# Mutating a minibinder against a 4,5-dioxygenase

Target, a 4,5-dioxygenase from Vibrionaceae (possibly a single domain): MQLNENRQYPQNLHHHYHAHVYFDSSSAAFAQQLRESIHHQLGVEIGRFHRKKVGPHTMWSYQILFQKNNFDTVVNWLELQRKHLSILIHGVTGDDYLDHTDNAYWLGESVELDLSAFTASPKMT

Starting minibinder, 82 residues: SVLATLIYGLLSDNPDRRDRYVERYGSEVSAADLATIERVFREYGFDPATADDDAKDAVEAELFRALGLTEEDEQAYYRAVY

Folding the sequences together gives this model.
Amino acid sequence: MQLNENRQYPQNLHHHYHAHVYFDSSSAAFAQQLRESIHHQLGVEIGRFHRKKVGPHTMWSYQILFQKNNFDTVVNWLELQRKHLSILIHGVTGDDYLDHTDNAYWLGESVELDLSAFTASPKMT
Amino acid sequence: SVLATLIYGLLSDNPDRRDRYVERYGSEVSAADLATIERVFREYGFDPATADDDAKDAVEAELFRALGLTEEDEQAYYRAVY
Repeated sequence: MQLNENRQYPQNLHHHYHAHVYFDSSSAAFAQQLRESIHHQLGVEIGRFHRKKVGPHTMWSYQILFQKNNFDTVVNWLELQRKHLSILIHGVTGDDYLDHTDNAYWLGESVELDLSAFTASPKMT
Repeated sequence: SVLATLIYGLLSDNPDRRDRYVERYGSEVSAADLATIERVFREYGFDPATADDDAKDAVEAELFRALGLTEEDEQAYYRAVY
């Protein structure tokens, strides 16, 4: 029997992670400023600055890629620096749906994700 | 597709990300497709380090047209941002 009561705590259970910093037109200047600080101070890989909704993300966003060995450093730094921006943190396990549900953690207010992007079932071919 | 994934990485304004995508995926993409990407970048005067979103959108659309990328390729393209 799998016990699920500890899923609400952020746990460093995976080898690879993404974070997604969410913003909109009113917060874009700060989000860009934060992106430069992430690059300069954390040195992690950062994705494209999207002024549009892409994939499951229902706000504008950019992606940060990091690993098990810097999880605590990255997550703590993001929480201290994000101000009012929401940040999704999720494991990268090969199961996109699980990664955006059970393997996901939120800094700040959660953003509703479009999970239909993942096709709830594998293709039956 | 590998081609769509490479294009996503090449449009990044982060040079380390561009280099990593070329290293990971570049050998799996044909020389003709790479030449098409380079031609489109040249024709648009595109510099991923400085391009704004409109410039990226325009180049992205032309790459999909010039390389014959499909709706399935577009879905693979956005998987990189999950």

The site on the target comprised a histidine cluster (His18, His20, His57, His90 and His100) and a neighbouring loop bearing acidic Glu45, basic Arg48 and Lys52, and a nonpolar stretch from Val54 to Pro56. The starting binder met Glu45 with helix 2 and the basic residues with helix 4. Its helix 5 ran past Val54 and brought the terminal Tyr82 to the histidines.

All structures and effects described here were predicted by a model rather than measured, and real binding may differ. Each trial began from the best design so far and was compared with it.

## 1. p.Arg17Trp and p.Tyr78Met

With p.Arg17Trp and p.Tyr78Met, the binder was predicted to bind more weakly. Its Arg17 had formed a salt bridge with target Glu45, and its Tyr78 had rested against target Val54. The variant could not be placed reliably, and either the lost charge or the lost ring may have been responsible.

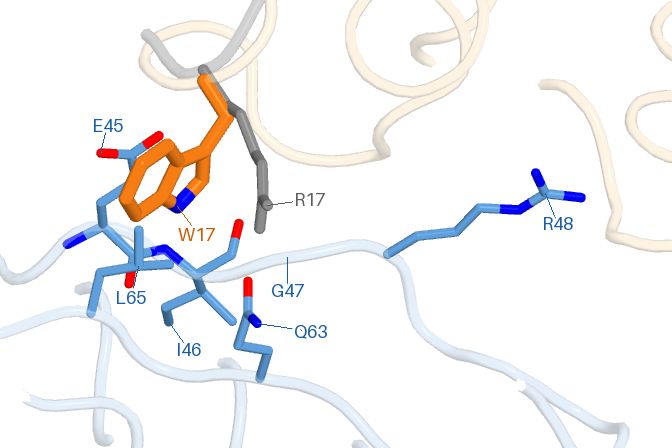
Mutation p.Arg17Trp, overlaid on the earlier pose near target Glu45 and Arg48, with the old side chain gray, the new one orange and target residues blue. Only one of the repeated predictions is pictured each time, with dashes for its possible hydrogen bonds; the discussion ignores those that don't recur across predictions.

## 2. p.Tyr82Asn

The mutation p.Tyr82Asn left predicted binding about the same and was not kept. The binder's terminal backbone still hydrogen-bonded to target His20, His90 and His100. Asparagine gave up contact with target Gly55, Pro56 and Ala117 but gained a hydrogen bond to Asp96, which perhaps compensated.

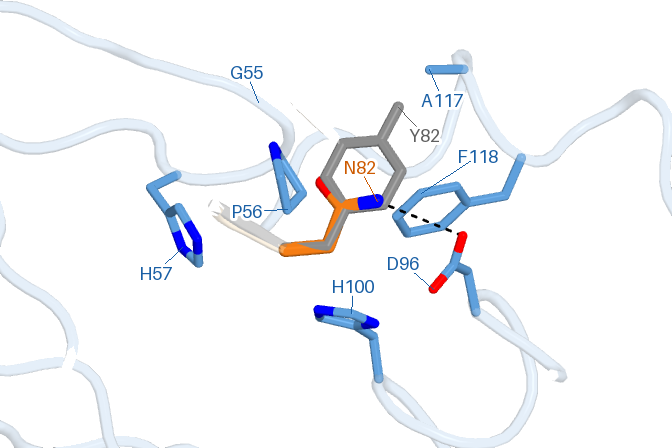
Mutation p.Tyr82Asn beside target Pro56, Asp96, His100 and Phe118.

## 3. p.Tyr21Phe and p.Glu60Gln

The pair p.Tyr21Phe and p.Glu60Gln underperformed in silico, leaving the binder's position uncertain. Binder Tyr21 had made no consistent target contact, whereas Glu60 had paired with target Lys52. Neutralizing that salt bridge seemed the likelier cause, although the mutations were not tested separately.

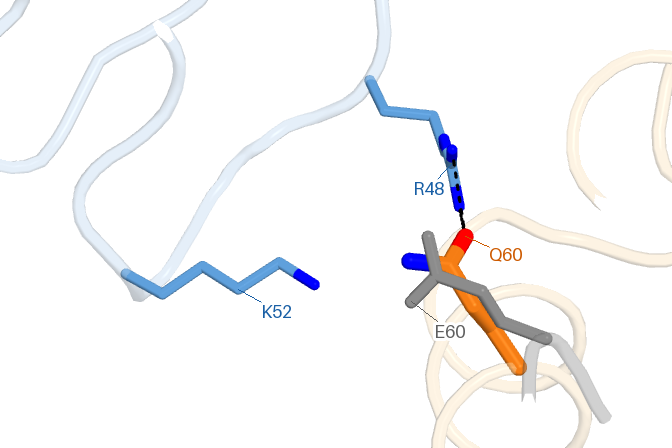
Mutation p.Glu60Gln near target Arg48 and Lys52.

## 4. p.Tyr82Asp

With p.Tyr82Asp the modelled interface improved, and the mutation was carried forward. Tyrosine had bonded to the target histidines only through its backbone. Aspartate used its side chain to hydrogen-bond to His20, His57 and His100, while its backbone engaged His18 and His90. A compact carboxylate plausibly suited this cluster of hydrogen-bond donors.

The binder also shifted. Its Glu74 paired with target Lys52, its Gln75 bonded to the backbone of target Gly55, and its Tyr78 reached target His50. In exchange, binder Asp13, Glu60 and Tyr77 lost their links to target Arg35, Lys52 and Arg48, respectively.

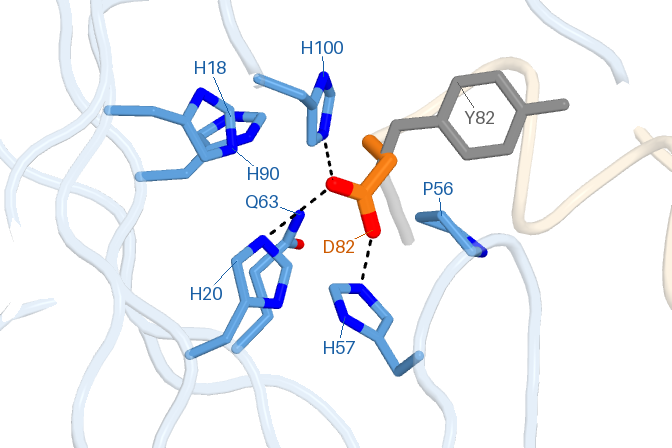
Mutation p.Tyr82Asp among target His18, His20, His57, His90 and His100.

## 5. p.Arg17Gln

The mutation p.Arg17Gln was predicted to impair binding severely, and no dependable arrangement of the complex emerged. Glutamine is polar but shorter than arginine and uncharged, so it probably could not replace the salt bridge to target Glu45.

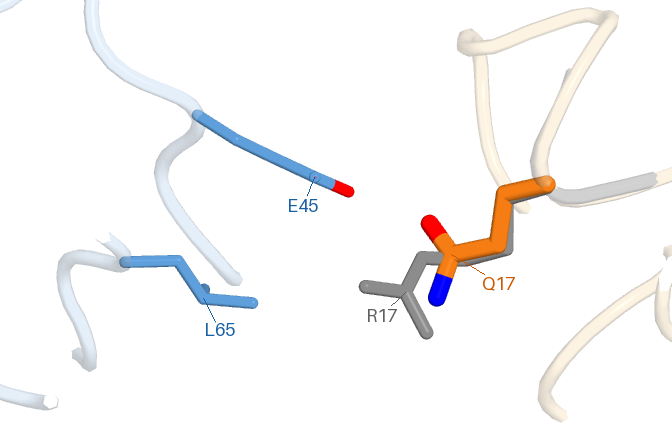
Mutation p.Arg17Gln, overlaid on the earlier pose near target Glu45 and Leu65.

## 6. p.Gln75Glu and p.Asp82Ile

Combining p.Gln75Glu with p.Asp82Ile made the modelled interface deteriorate sharply, with no trustworthy placement. Binder Gln75 had hydrogen-bonded to the target backbone at Lys53 and Gly55, and glutamate lacks its amide donor. Isoleucine's side chain cannot hydrogen-bond to the target histidines. Either loss could have contributed.

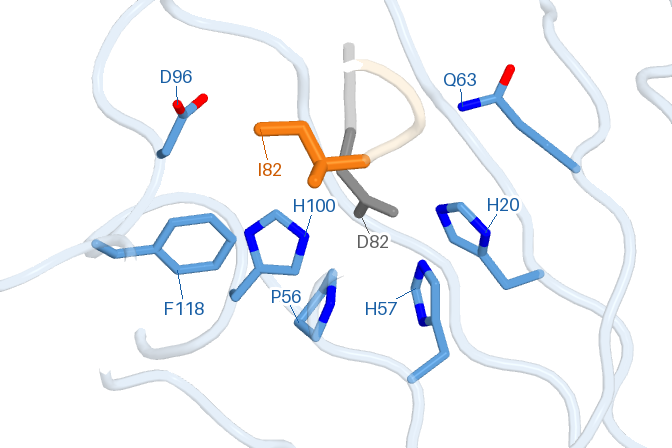
Mutation p.Asp82Ile beside target His20, His57 and His100.

## 7. p.Arg17Met

The p.Arg17Met variant was predicted to bind far more weakly. Methionine only grazed target Glu45, with which arginine had formed a salt bridge. Since neither a polar nor a long nonpolar replacement had served, the positive charge appeared to matter.

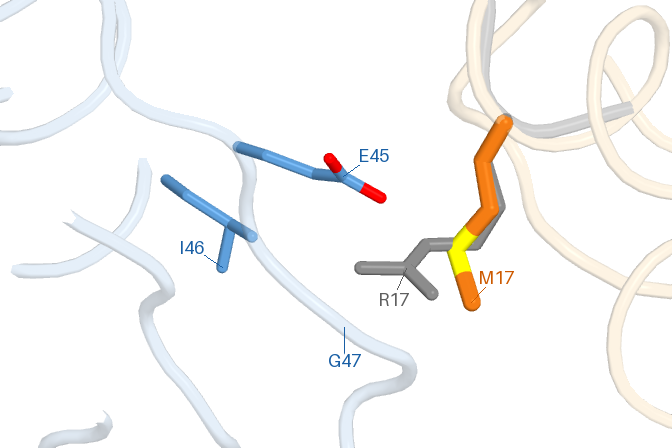
Mutation p.Arg17Met near target Glu45, Ile46 and Gly47, with the old binder overlaid on the new pose.

## 8. p.Asp53Tyr and p.Tyr78Gln

Together, p.Asp53Tyr and p.Tyr78Gln underperformed greatly in silico, and the new contacts could not be established. Binder Asp53 had only skirted target Arg35, Arg48 and Phe49, whereas binder Tyr78 had lain against target His50 and Val54. Lost aromatic packing was a plausible cause, but so was added bulk at position 53.

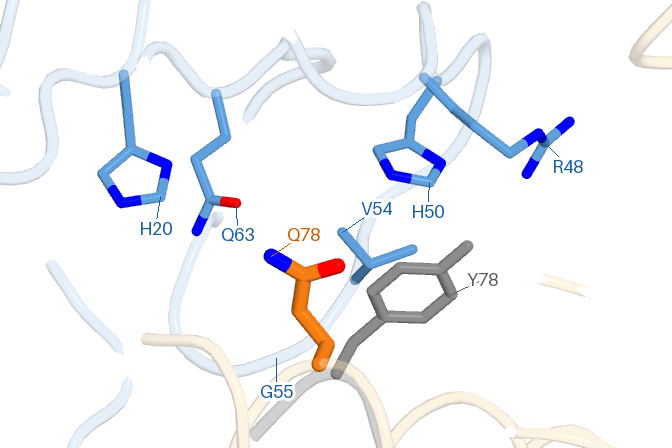
Mutation p.Tyr78Gln near target Arg48, His50 and Val54.

## 9. p.Tyr78Phe

The mutation p.Tyr78Phe was predicted to impair binding. Phenylalanine lay against target His50 and Val54 just as tyrosine had, so the contacts did not explain the result. The hydroxyl group, the only chemical difference, seemed to contribute in some other way.

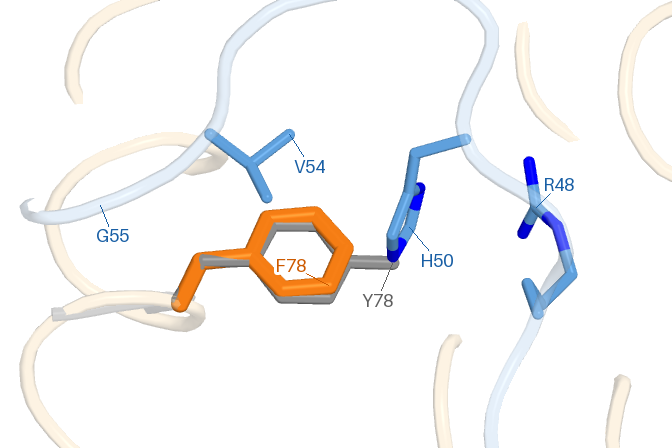
Mutation p.Tyr78Phe beside target His50 and Val54.

## 10. p.Glu71Pro and p.Asp82Tyr

With p.Glu71Pro and p.Asp82Tyr, the modelled interface deteriorated. Binder Tyr82 resumed its original contacts, giving up the side-chain bonds to the target histidines. The binder shifted, regaining some starting interactions but losing those of its Glu74 with target Lys52 and its Gln75 with target Gly55. This partial reversal of trial 4 implicated position 82. Position 71 made no consistent target contact, although proline may have disturbed its helix.

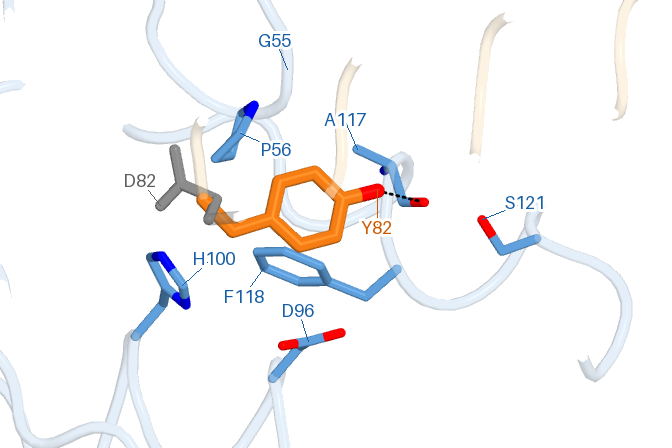
Mutation p.Asp82Tyr near target Pro56, Asp96, His100 and Phe118.

## 11. p.Tyr8Ile and p.Gln75Asp

A binder carrying p.Tyr8Ile and p.Gln75Asp was predicted to bind more weakly. Its Asp75 kept a hydrogen bond to the backbone of target Gly55 but lost touch with Lys53 and Val54, perhaps because it was too short. Binder position 8 brushed target Arg48 before and after, and its share of the effect was unknown.

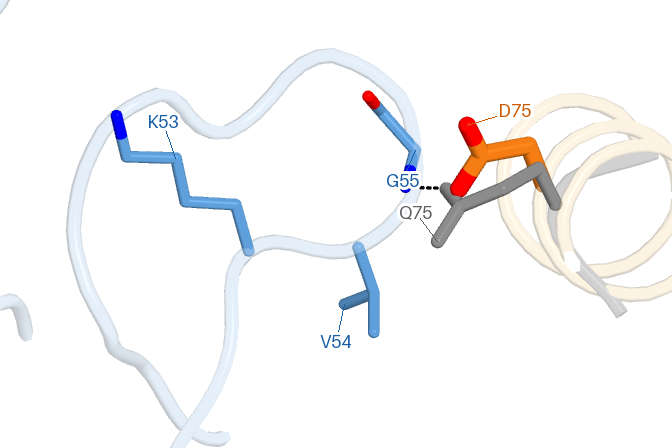
Mutation p.Gln75Asp beside target Lys53, Val54 and Gly55.

## 12. p.Gln75Glu and p.Tyr78Arg

The combination of p.Gln75Glu and p.Tyr78Arg underperformed by a wide margin in silico, yielding no well-defined complex. Glutamate again removed the amide that had bonded to the target backbone. Arginine replaced the ring against target His50 and Val54 with a positive charge near an already basic loop. Both changes may have been unfavorable.

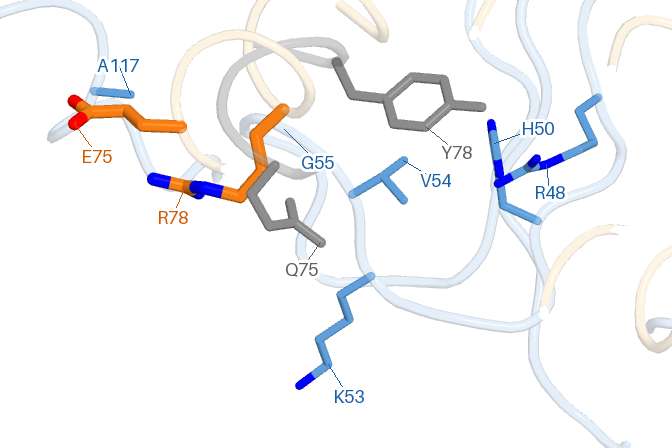
Mutations p.Tyr78Arg and p.Gln75Glu near target Arg48, His50, Lys53 and Val54.

## 13. p.Glu74Arg

After p.Glu74Arg, the modelled interface deteriorated greatly. The salt bridge to target Lys52 gave way to neighbouring positive charges, which presumably repelled each other. New contacts from binder Asp53 to target Arg35 and Arg48, and from binder Tyr78 to target Arg48, did not compensate.

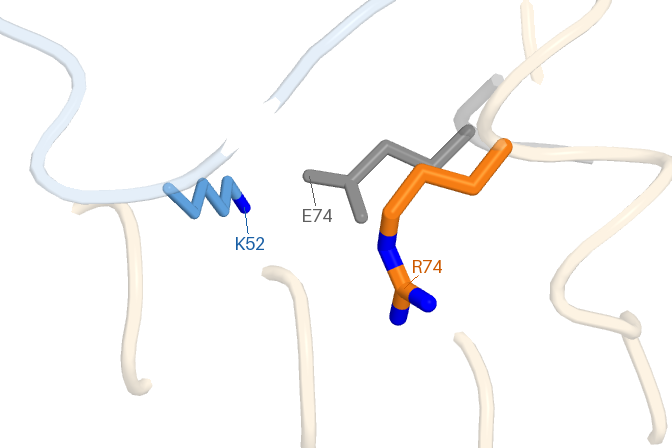
Mutation p.Glu74Arg beside target Lys52.

## 14. p.Glu60Leu

The p.Glu60Leu variant underperformed in silico. In the best design so far, binder Glu60 formed a salt bridge with target Arg48. Leucine scarcely reached that arginine, and binder Lys56 also lost its packing against it, suggesting that the charge pair had helped to seat helix 4.

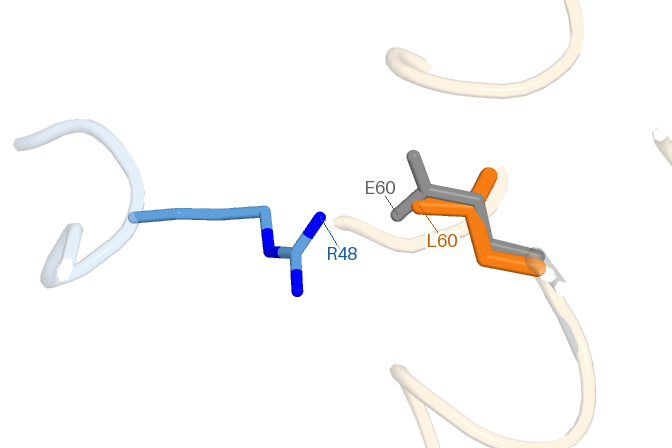
Mutation p.Glu60Leu beside target Arg48.

## 15. p.Gln75Leu

With p.Gln75Leu, the binder was predicted to bind much more weakly and could not be positioned with confidence. Leucine might suit target Val54, but its side chain cannot hydrogen-bond to the adjacent backbone at Lys53 and Gly55. This single mutation therefore pointed to the importance of glutamine's amide.

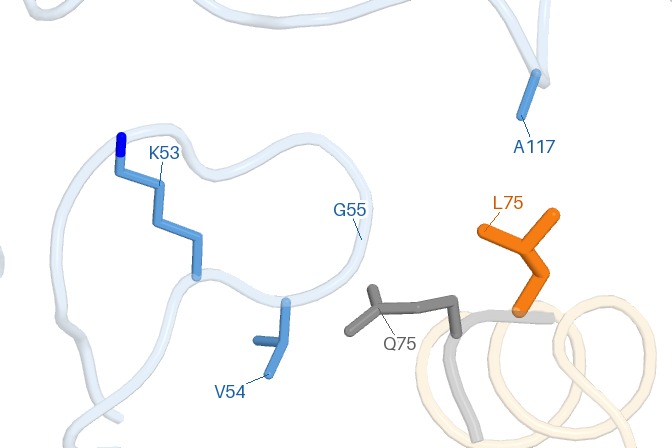
Mutation p.Gln75Leu near target Lys53, Val54 and Gly55.

## 16. p.Arg79Leu and p.Asp82Asn

Introducing p.Arg79Leu and p.Asp82Asn was predicted to impair binding greatly. Leucine preserved arginine's packing against target Gly55 and Ala117. The asparagine side chain bonded to target Asp96 and His100, but not to His20 or His57 as aspartate had. This suggested a role for the carboxylate, although the two mutations could not be disentangled.

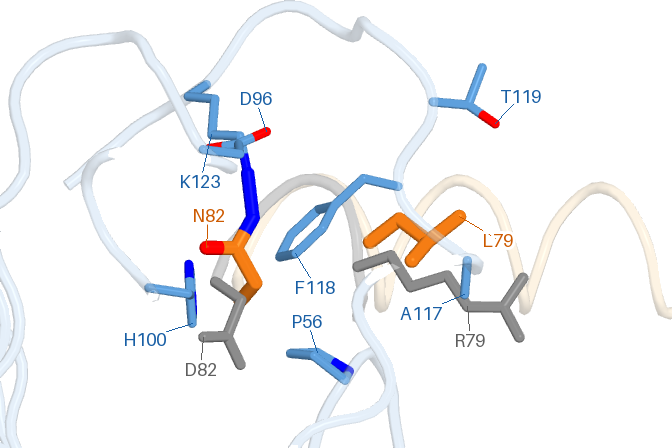
Mutations p.Asp82Asn and p.Arg79Leu near target Asp96, His100, Ala117 and Phe118.

## 17. p.Arg79Tyr

The p.Arg79Tyr variant was predicted to bind more tightly and became the best design so far. Tyrosine retained the packing against target Gly55 and Ala117, extended it to Pro56 and Phe118, and hydrogen-bonded to the backbone of Gly55 and Asp114. A ring with a polar tip apparently suited this mixture of nonpolar surface and exposed backbone. Elsewhere, binder Asp53 gained a salt bridge with target Arg35, and binder Asp82 a further hydrogen bond to target His90.

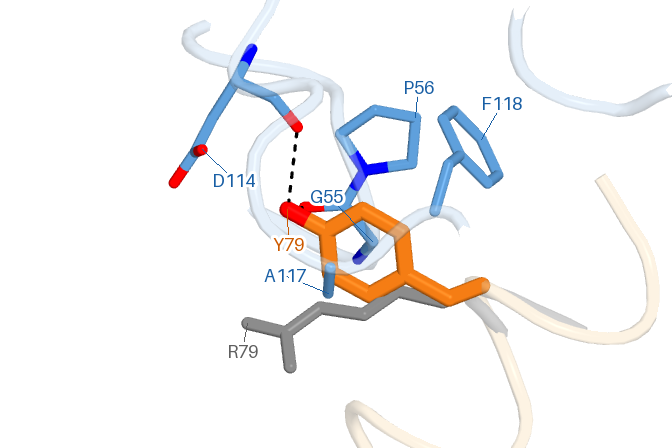
Mutation p.Arg79Tyr among target Gly55, Pro56, Asp114, Ala117 and Phe118.

## 18. p.Asp57Trp

With p.Asp57Trp the modelled interface deteriorated. Tryptophan lay against target Arg48 and Lys52 but forfeited aspartate's salt bridge to Arg48. As at binder position 60, a complementary charge seemed worth more than nonpolar contact.

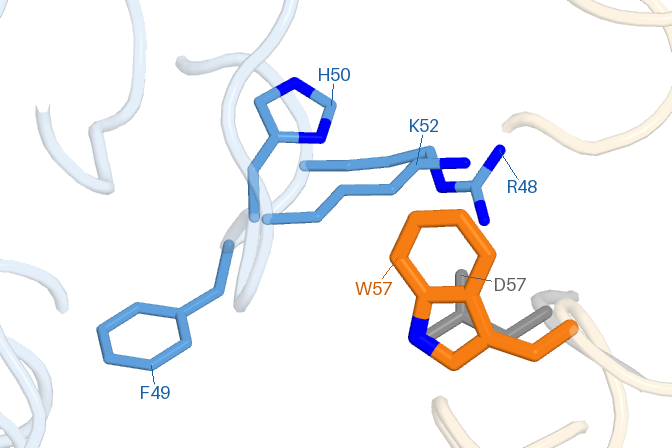
Mutation p.Asp57Trp near target Arg48, His50 and Lys52.

## 19. p.Tyr8Leu and p.Ala66Arg

The pair p.Tyr8Leu and p.Ala66Arg outperformed the best design so far in silico, and both were kept. Binder position 8 still only skimmed target Arg48, and position 66 had no consistent target contact before or after. Binder Asn14 gained a hydrogen bond to target Glu45, so the benefit may have been indirect. Neither mutation could be credited individually.

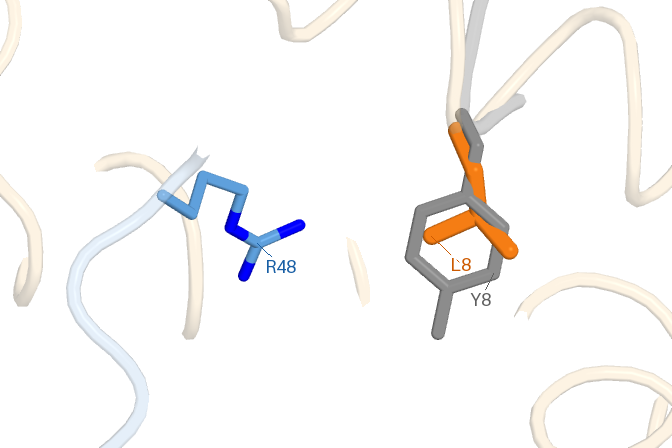
Mutation p.Tyr8Leu near target Arg48.

## The resulting design

The best design overall carried p.Tyr8Leu, p.Ala66Arg, p.Arg79Tyr and p.Tyr82Asp. It was predicted to bind far more tightly than the starting binder, and its interface was modelled with confidence.

Final sequence: SVLATLILGLLSDNPDRRDRYVERYGSEVSAADLATIERVFREYGFDPATADDDAKDAVEAELFRRLGLTEEDEQAYYYAVD

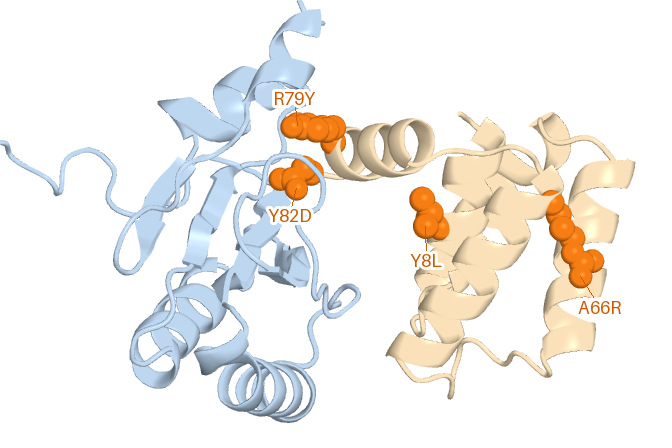
The final complex, with the target pale blue, the binder pale orange and the side chains that differ from the start as orange spheres.

## What the predictions favored

The predictions favored an interface built around the binder's last helix and terminus. At position 82, they preferred a short, acidic aspartate hydrogen-bonded to the target histidines. Tyrosine was favored at position 79, spanning target Gly55, Pro56, Ala117 and Phe118, and at position 78, against target His50 and Val54. Position 75 was best served by glutamine, whose amide reached the backbone of the target loop.

Around this core, the predictions favored complementary charges: binder Arg17 opposite target Glu45, binder Asp57 and Glu60 opposite target Arg48, and binder Glu74 opposite target Lys52. They argued against neutralizing or reversing these charges, exchanging polar contacts for hydrophobic bulk, or even removing the hydroxyl of binder Tyr78.